The target was a BON domain-containing protein from Methylobacterium.

Target sequence: MSSDTSLQHRVTAELIWDPAVTSSEIGVTAKDGIVSLSGQVETYDEKMAAEAAARRVYGVKAIVMEIEVDVPLSFKRSDVDIATTAVARLAWNVAVPPDCVSVKVSKGVITLTGEVDHHFQFEAAERELRHLCGVVAVNNLITVRSQVDVAAVSDRISEALDRSWLFDPKTVTVTADGGTVYLGGTVRSMQERREALGAAWASPGTTAVVNSIGVV

Starting binder: SIVEELFDLFLPAATFYEKNKDLSDKERKIVKDIIHSIFDMIDEYADDDNPYYYYAMGYLLKVP

Predicted starting complex, target first:
Amino acid sequence: MSSDTSLQHRVTAELIWDPAVTSSEIGVTAKDGIVSLSGQVETYDEKMAAEAAARRVYGVKAIVMEIEVDVPLSFKRSDVDIATTAVARLAWNVAVPPDCVSVKVSKGVITLTGEVDHHFQFEAAERELRHLCGVVAVNNLITVRSQVDVAAVSDRISEALDRSWLFDPKTVTVTADGGTVYLGGTVRSMQERREALGAAWASPGTTAVVNSIGVV
Amino acid sequence: SIVEELFDLFLPAATFYEKNKDLSDKERKIVKDIIHSIFDMIDEYADDDNPYYYYAMGYLLKVP
């Protein structure tokens, strides 16, 4: 049995056992670690579930998505209805910052643009909309800020720690390289160390933190 | 992941607390207890390098 045939069988088995992949026959082919998925499903959510299932299989290097979303007539929605619902859903979701994300809908395809401060906000916007009735696809073009403002990070840390030792000078140092924040200096407790780390992660554009703060 | 699911519960509660300053003392305590309960679960399941733990910590600092 070839490695291509073995891979094709493993992907097919994963799709069969995944409860989120239930409504359509999905064709699987494999060659040199490249897996092609074909066929039709009724929802965008199922299409994404099929991709995720295939990606979990050991040996998959790339996926060619040829699955088409064919929304049943009773579940079709106009682009205006999709856009109206999408705007309302994003406004309701506290993880999606207000006025940072724009929605375009064309032929059932939602396109998201804008800039957000954290990756969880990028994911929240897409996740909120992928389940909408009548949606064929979600094209998430939101950018995630990956540059920090060192002075703003330093101010945020100072505000967090002022509650703990109002009369002591702060000795936490902050530098950055793009989205990576470097914390140094000293604090008086492990709780203060954690609070400084939390303030750094909560700052717009932080993608990683190197915490070298000592506790004295 | 379970930490991400817990964060999805945490953030609306913490945001509600922050934005609704006019709550009664009793209502405020109930919401605060809920927020801390969810955070304790995040703390239980997250390893120290999980950014969702620190996102939650940053918001918790605004729940005095």

All structures and binding outcomes described here were computed, and none was measured in an experiment.

The first variant had tyrosine in place of Phe7, a residue on the binder's first helix that rested against target Phe120. Computed binding went down, and the starting design remained the incumbent. The variant could not be placed on the target with confidence, so there were no new contacts to examine. The added hydroxyl may have been hard to accommodate at a nonpolar contact.

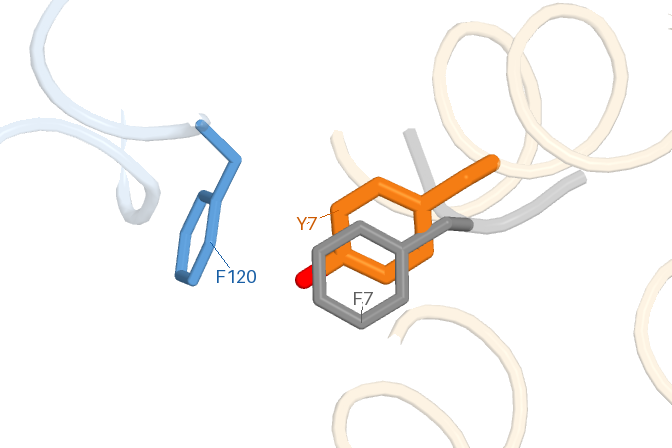
Tyrosine in place of binder Phe7 beside target Phe120, with the old side chain in gray, the new one in orange and the target in blue. In every panel, a dashed line is a polar contact in that particular model; only those that persist from model to model count as bonds in the text.

Next came phenylalanine in place of Asp8, which had formed a salt bridge from the first helix to target Arg127. Predicted affinity increased, and this variant became the incumbent. The ring lay against target Ala95, Phe120, Ala124 and Arg127, while binder Glu5 took over the salt bridge and binder Met57 lost contact with target Gly198. The site probably rewarded covering a largely nonpolar patch, with a neighbouring acid still available to pair with the arginine.

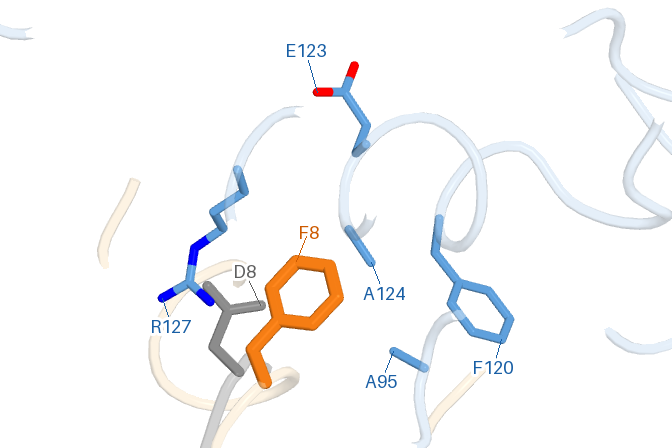
Phenylalanine in place of binder Asp8, among target Ala95, Phe120, Glu123, Ala124 and Arg127.

Farther along the first helix, isoleucine was tried in place of Phe16, which had no consistent contact with the target. The result was a large predicted gain, and the substitution was kept. Ile16 reached target Trp92, and binder Thr15 now touched Trp92 as well and hydrogen-bonded to the backbone of target Val94. A few contacts elsewhere lapsed, but the smaller side chain seemed to let this stretch of helix settle against the target.

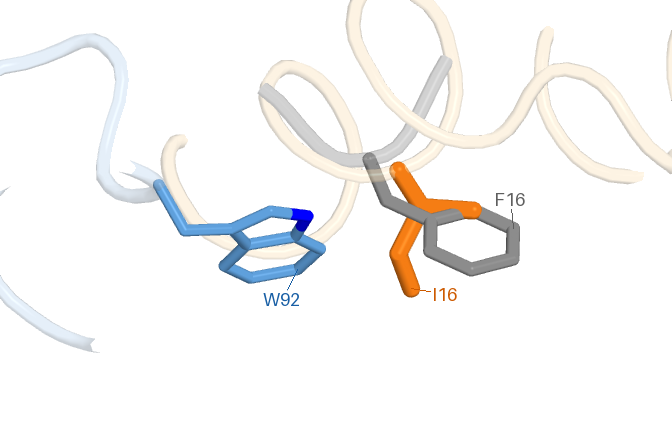
Isoleucine in place of binder Phe16 near target Trp92, with the old binder laid onto the new pose.

One variant combined asparagine in place of Thr15 with aspartate in place of Lys62. Thr15 had touched target Trp92 and Val94 and bonded to the Val94 backbone, while Lys62, on the third helix, had no regular partner. Computed binding went down sharply, leaving the incumbent unchanged. Asn15 retained only the packing against Val94, and binder Lys19 lost a hydrogen bond to the backbone of target Ala91. These losses probably outweighed a new salt bridge from Asp62 to target Arg163, although neither substitution was tested alone.

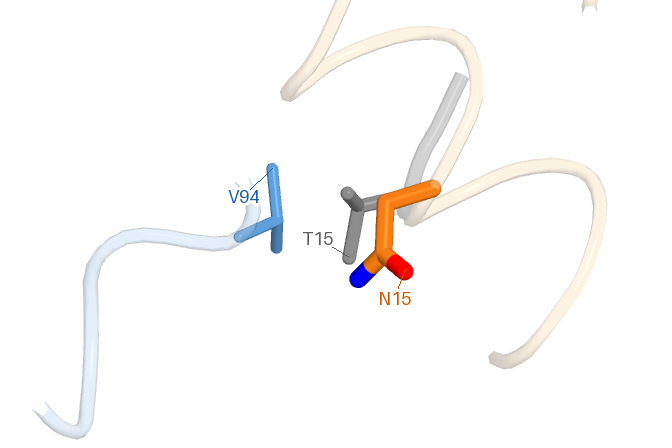
Asparagine in place of binder Thr15 beside target Val94, with the old binder overlaid on the new pose.

Aspartate in place of Glu5 was paired with tyrosine in place of Asp43. Glu5 had bridged to target Arg127, and Asp43, on the second helix, had made no lasting contact. This variant was expected to be a much weaker binder and was set aside. Asp5 preserved the salt bridge and Tyr43 found no partner. Binder Lys19 lost its bond to target Ala91, but the contacts did little to explain so large a drop.

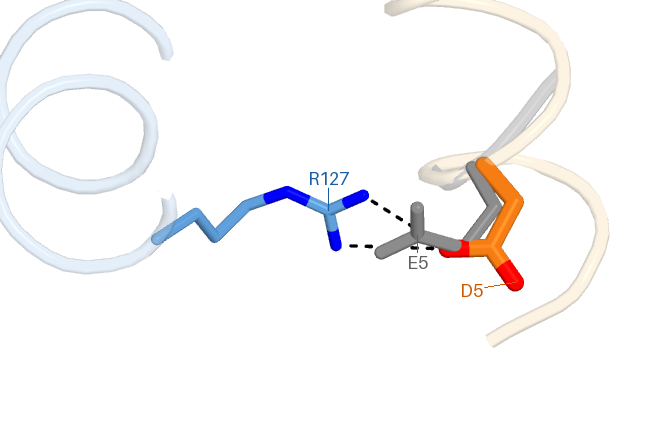
Aspartate in place of binder Glu5 beside target Arg127, with the old binder superimposed on the new pose.

The following variant carried methionine in place of Glu4 and tryptophan in place of Lys19, both on the first helix. Glu4 had sat near the like charge of target Glu123, while Lys19 had bonded to the backbone of target Ala91 and leaned on Trp92 and Val94. Predicted affinity decreased greatly, so the incumbent stood. Neither new side chain engaged the target, the binder shifted, and its Thr15 lost the hydrogen bond to target Val94. Any relief of charge repulsion was probably smaller than the cost of losing the lysine's contacts.

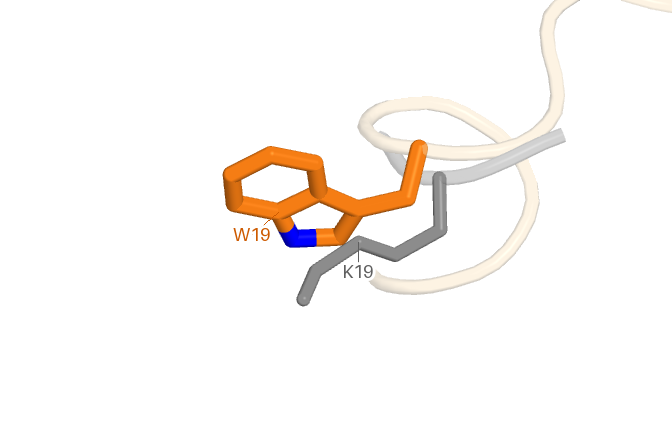
Tryptophan in place of binder Lys19, with the old binder laid onto the new pose and no target residue near enough to draw.

Methionine was then tested in place of Thr15, the binder residue that met target Trp92 and both packed against and bonded to Val94. By the model, the variant was far less likely to bind, and it was dropped. The pose moved, and Met15 touched only Val94, without the hydrogen bond. Together with the asparagine variant, this suggested that the position suited a short, branched side chain holding a hydroxyl close to the target backbone.

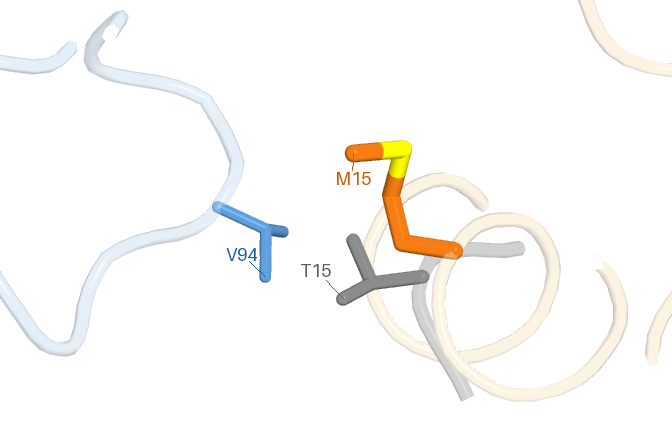
Methionine in place of binder Thr15 next to target Val94, with the old binder overlaid on the new pose.

On the third helix, asparagine went in place of Tyr52, which only grazed target His119 and Phe120 in the incumbent. A large predicted loss followed, and the tyrosine stayed. No reliable pose emerged for the variant. Such light contacts did not account for the loss, though the ring may have supported the binder's own packing, and asparagine is also a poor helix former.

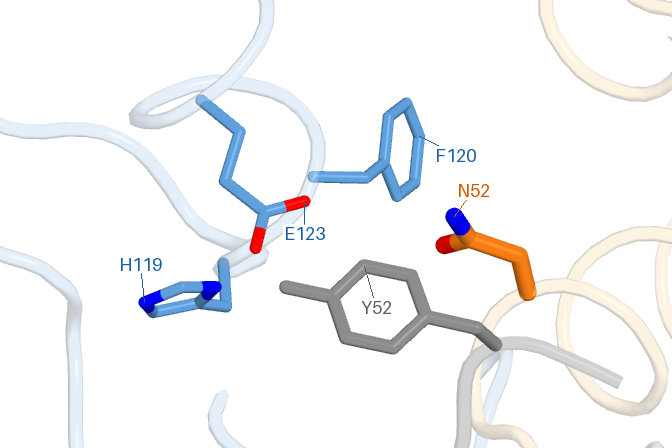
Asparagine in place of binder Tyr52, with target His119, Phe120 and Glu123.

Another variant had glutamine in place of Phe8, whose ring then lay against target Phe120, Glu123, Ala124 and Arg127. Computed binding went down steeply, and the incumbent was retained. Gln8 hydrogen-bonded to Arg127 but gave up the packing. The binder also lost its Glu5 salt bridge and the contact of its Tyr55 with target Trp201. As with the original aspartate, a polar link to the arginine appeared to be worth less than broad nonpolar coverage.

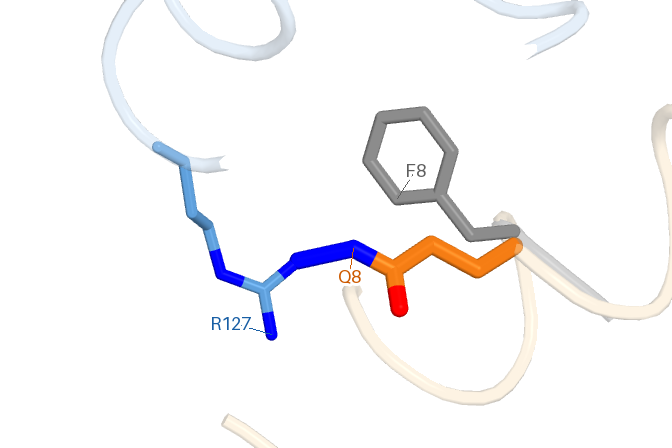
Glutamine in place of binder Phe8 beside target Arg127, with the old binder superimposed on the new pose.

Glycine was tried in place of Tyr53, a third-helix residue that leaned on target Arg194. Predicted affinity decreased markedly, and the substitution was not kept. Gly53 made no stable contact and the binder moved, gaining a salt bridge from its Asp43 to Arg194 but losing the hydrogen bond from its Thr15 to target Val94. Either the missing ring or glycine's tendency to loosen a helix could have been responsible.

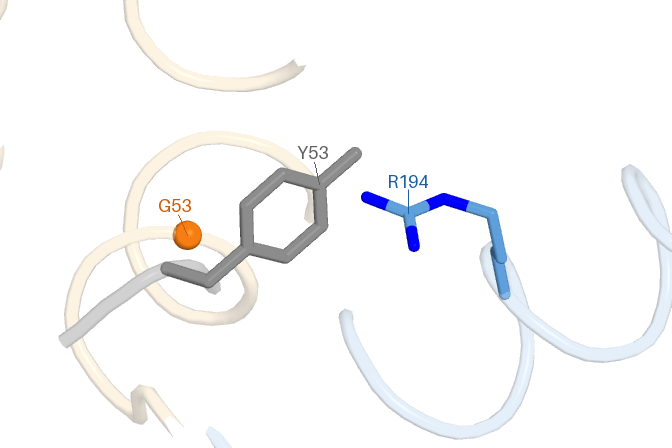
Glycine in place of binder Tyr53, next to target Arg194.

Three substitutions came together next: valine in place of Ile16, glutamate in place of Asp49 and methionine in place of Gly58. Ile16 had rested on target Trp92, Asp49 in a binder loop had brushed target Trp201, and Gly58 on the third helix had no steady partner. The model rated the variant more likely to bind, and it became the incumbent. Met58 reached target Ala202 and binder Asp48 formed a salt bridge with target Arg194, although binder Tyr59 lost a hydrogen bond to the backbone of target Val94. Val16 and Glu49 only skimmed Trp92 and Trp201, respectively. Methionine plausibly filled a gap and steadied the helix, but its share of the gain was not isolated.

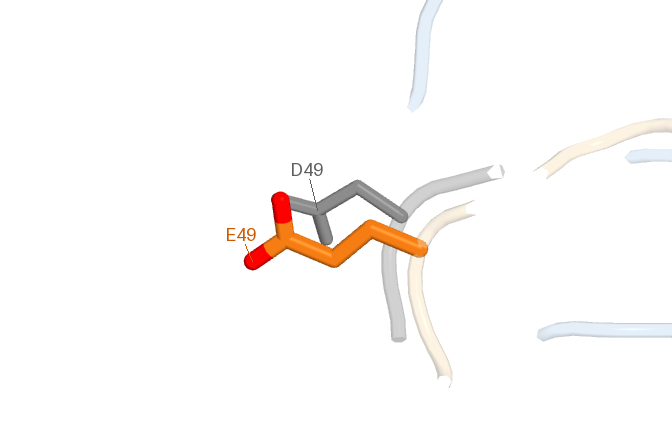
Glutamate in place of binder Asp49, with no target residue close enough to be shown.

A further variant had aspartate in place of Glu5, glycine in place of Phe8 and phenylalanine in place of Tyr54. Glu5 had paired with target Arg127, Phe8 had covered the patch around target Ala124, and Tyr54 on the third helix had contacted target Arg194, Leu197, Gly198 and Trp201. The predicted loss was large, and none of the three was carried forward. The model gave no dependable placement. Removal of the Phe8 ring was a likely contributor, given the glutamine result, but the other substitutions could also have mattered.

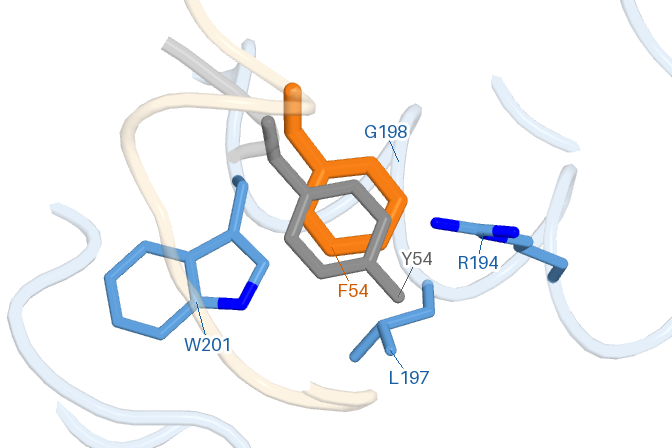
Phenylalanine in place of binder Tyr54, among target Arg194, Leu197, Gly198 and Trp201.

Glutamine in place of Glu5 was combined with valine in place of Tyr59. Glu5 had held the salt bridge to target Arg127, and Tyr59 had extended from the third helix to target Val94, Ala95 and Phe120. The variant was expected to be a weaker binder, and the incumbent remained. Gln5 had no lasting contact, Val59 scarcely reached Val94, and binder Lys19 lost its bond to target Ala91. The missing charge and the shorter reach may both have contributed.

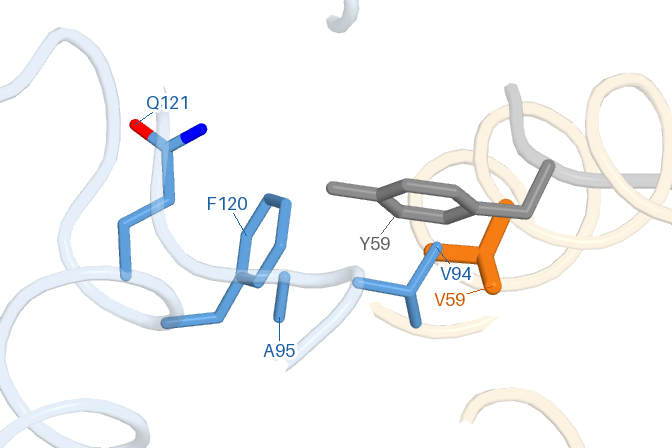
Valine in place of binder Tyr59, with target Val94, Ala95, Phe120 and Gln121.

The next pair was arginine in place of Glu5, the partner of target Arg127, and tyrosine in place of Pro51, which met target Trp201 from the third helix. Computed binding went down by a wide margin, and both were discarded. Arg5 made no steady contact, whereas Tyr51 bonded to the backbone of target Arg194 and lay against it and Leu197, Gly198 and Trp201. The binder shifted, however, and its Phe8 left target Phe120 and Ala124. The bulky tyrosine may have levered the first helix out of position, or Arg5 may have been repelled by Arg127.

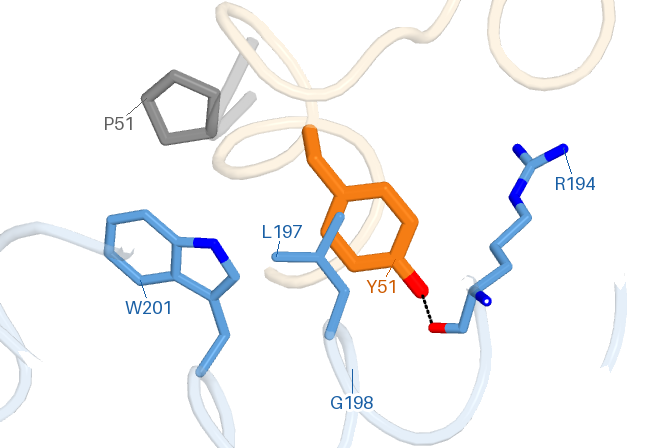
Tyrosine in place of binder Pro51, beside target Arg194, Leu197, Gly198 and Trp201.

Back on the first helix, valine went in place of Leu11 and phenylalanine in place of Glu18. The old residues had touched target Ala95 and Val94, respectively. Computed binding went up, making this variant the incumbent. Val11 kept the Ala95 contact, Phe18 only brushed Val94, and binder Tyr59 regained its hydrogen bond to the Val94 backbone. The smaller valine might have allowed a closer fit, though the effects of the two substitutions could not be separated.

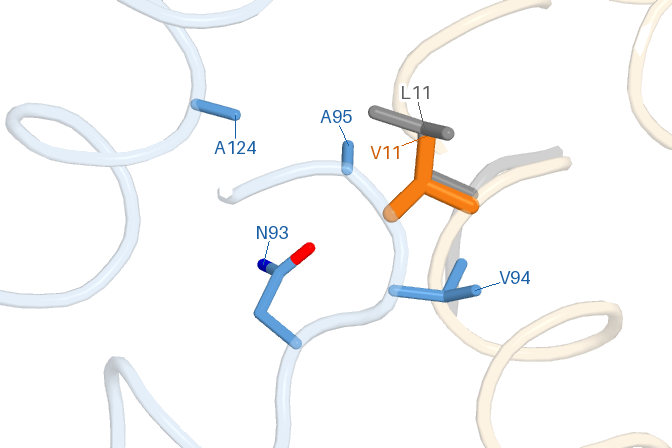
Valine in place of binder Leu11, near target Asn93, Val94, Ala95 and Ala124.

Isoleucine was tested in place of Lys19, which by then bonded to the backbones of target Ala91 and Trp92 and lay along Trp92. Predicted affinity decreased, and the lysine was retained. Ile19 nestled against target Trp92 and Val94 but made neither hydrogen bond. Elsewhere, gains included a salt bridge from binder Glu4 to target Arg127, while binder Tyr55 left target His118. The exposed target backbone probably favored a hydrogen-bond donor over nonpolar contact alone.

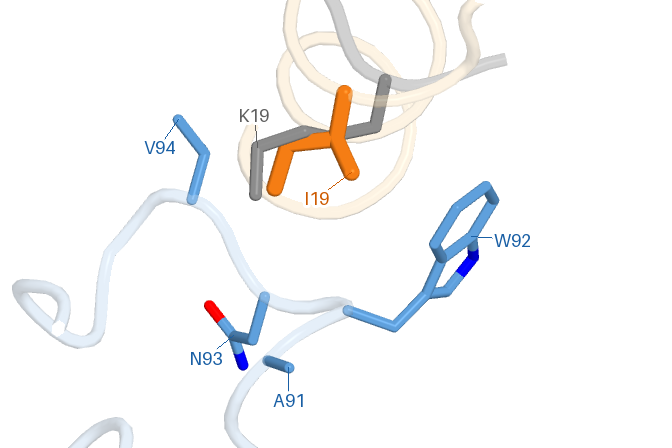
Isoleucine in place of binder Lys19, with target Ala91, Trp92, Asn93 and Val94.

In the binder's loop, aspartate was restored in place of Glu49, which made glancing contact with target Trp201 and Val209. Computed binding was essentially unchanged, and the incumbent kept its glutamate. Asp49 was similarly peripheral, just reaching target Leu197 and Trp201. The acid's length seemed unimportant, which suggested that the earlier three-substitution gain had come from Val16, Met58 or both.

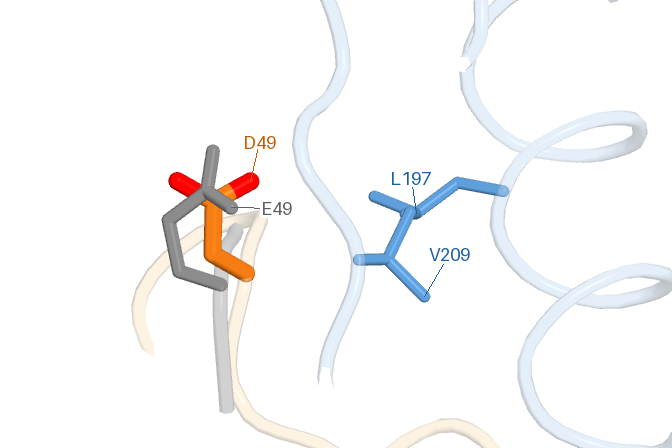
Aspartate in place of binder Glu49, near target Leu197 and Val209.

Another variant carried leucine in place of Phe8, leucine in place of Val16 and histidine in place of Lys19. Phe8 had covered target Glu123, Ala124 and Arg127, Val16 had grazed target Trp92, and Lys19 had bonded to the backbones of target Ala91 and Trp92. By the model it was less likely to bind, and it was not adopted. Leu8 touched only Arg127, Leu16 stayed marginal, and His19 packed against target Trp92 and Val94 but kept only the Trp92 hydrogen bond. The binder also lost its Glu5 salt bridge and contacts from its Tyr52 and Tyr55. Reduced coverage at position 8 and the missing bond at position 19 were both plausible causes.

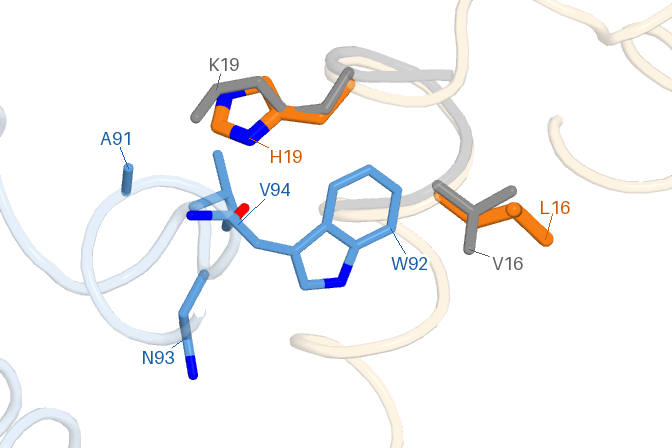
Histidine in place of binder Lys19 and leucine in place of binder Val16, with target Ala91, Trp92, Asn93 and Val94.

The best design overall was the incumbent that differed from the start by Phe8, Val11, Val16, Phe18, Glu49 and Met58. It was expected to be a much stronger binder than the starting design, and its interface was modelled with confidence.

Final binder: SIVEELFFLFVPAATVYFKNKDLSDKERKIVKDIIHSIFDMIDEYADDENPYYYYAMMYLLKVP

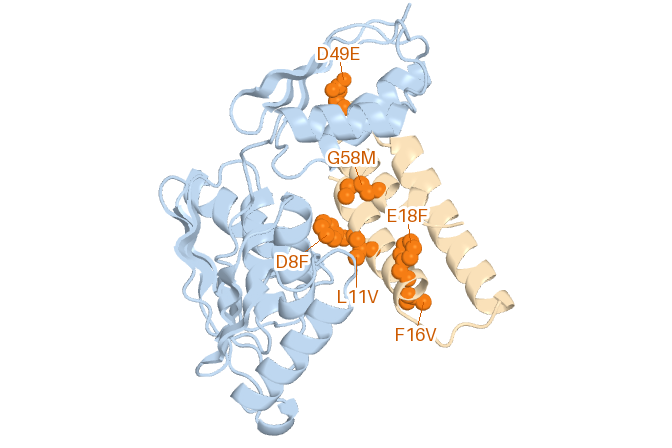
The whole final complex, with the target in pale blue, the binder in pale orange and the side chains that differ from the start as orange spheres.

On the binder's first helix, the predictions favored phenylalanine at position 7 against target Phe120, and another at position 8 across target Glu123, Ala124 and Arg127. Glutamate at position 5 supplied a salt bridge to that arginine, though its value was never isolated. Along target residues Ala91 to Ala95, the preferred binder offered compact nonpolar side chains at positions 11 and 16, with hydrogen bonds to the target backbone from threonine at 15 and lysine at 19.

On the third helix, the favored design kept tyrosines at positions 52 to 55 and 59, which between them spanned target Val94, Phe120 and the helix from Arg194 to Trp201. Binder Pro51 met target Trp201, binder Met58 reached target Ala202, and Asp48 in the preceding loop paired with target Arg194, while either acid served at binder position 49. The predictions argued against a hydroxyl on the ring at position 7, polar or smaller residues at 8, longer side chains at 15, phenylalanine at 16, a nonpolar residue at 19 and removal of the rings at 52 or 53. New contacts at one edge of the interface brought no predicted gain when the binder shifted and its first helix gave up contacts in exchange.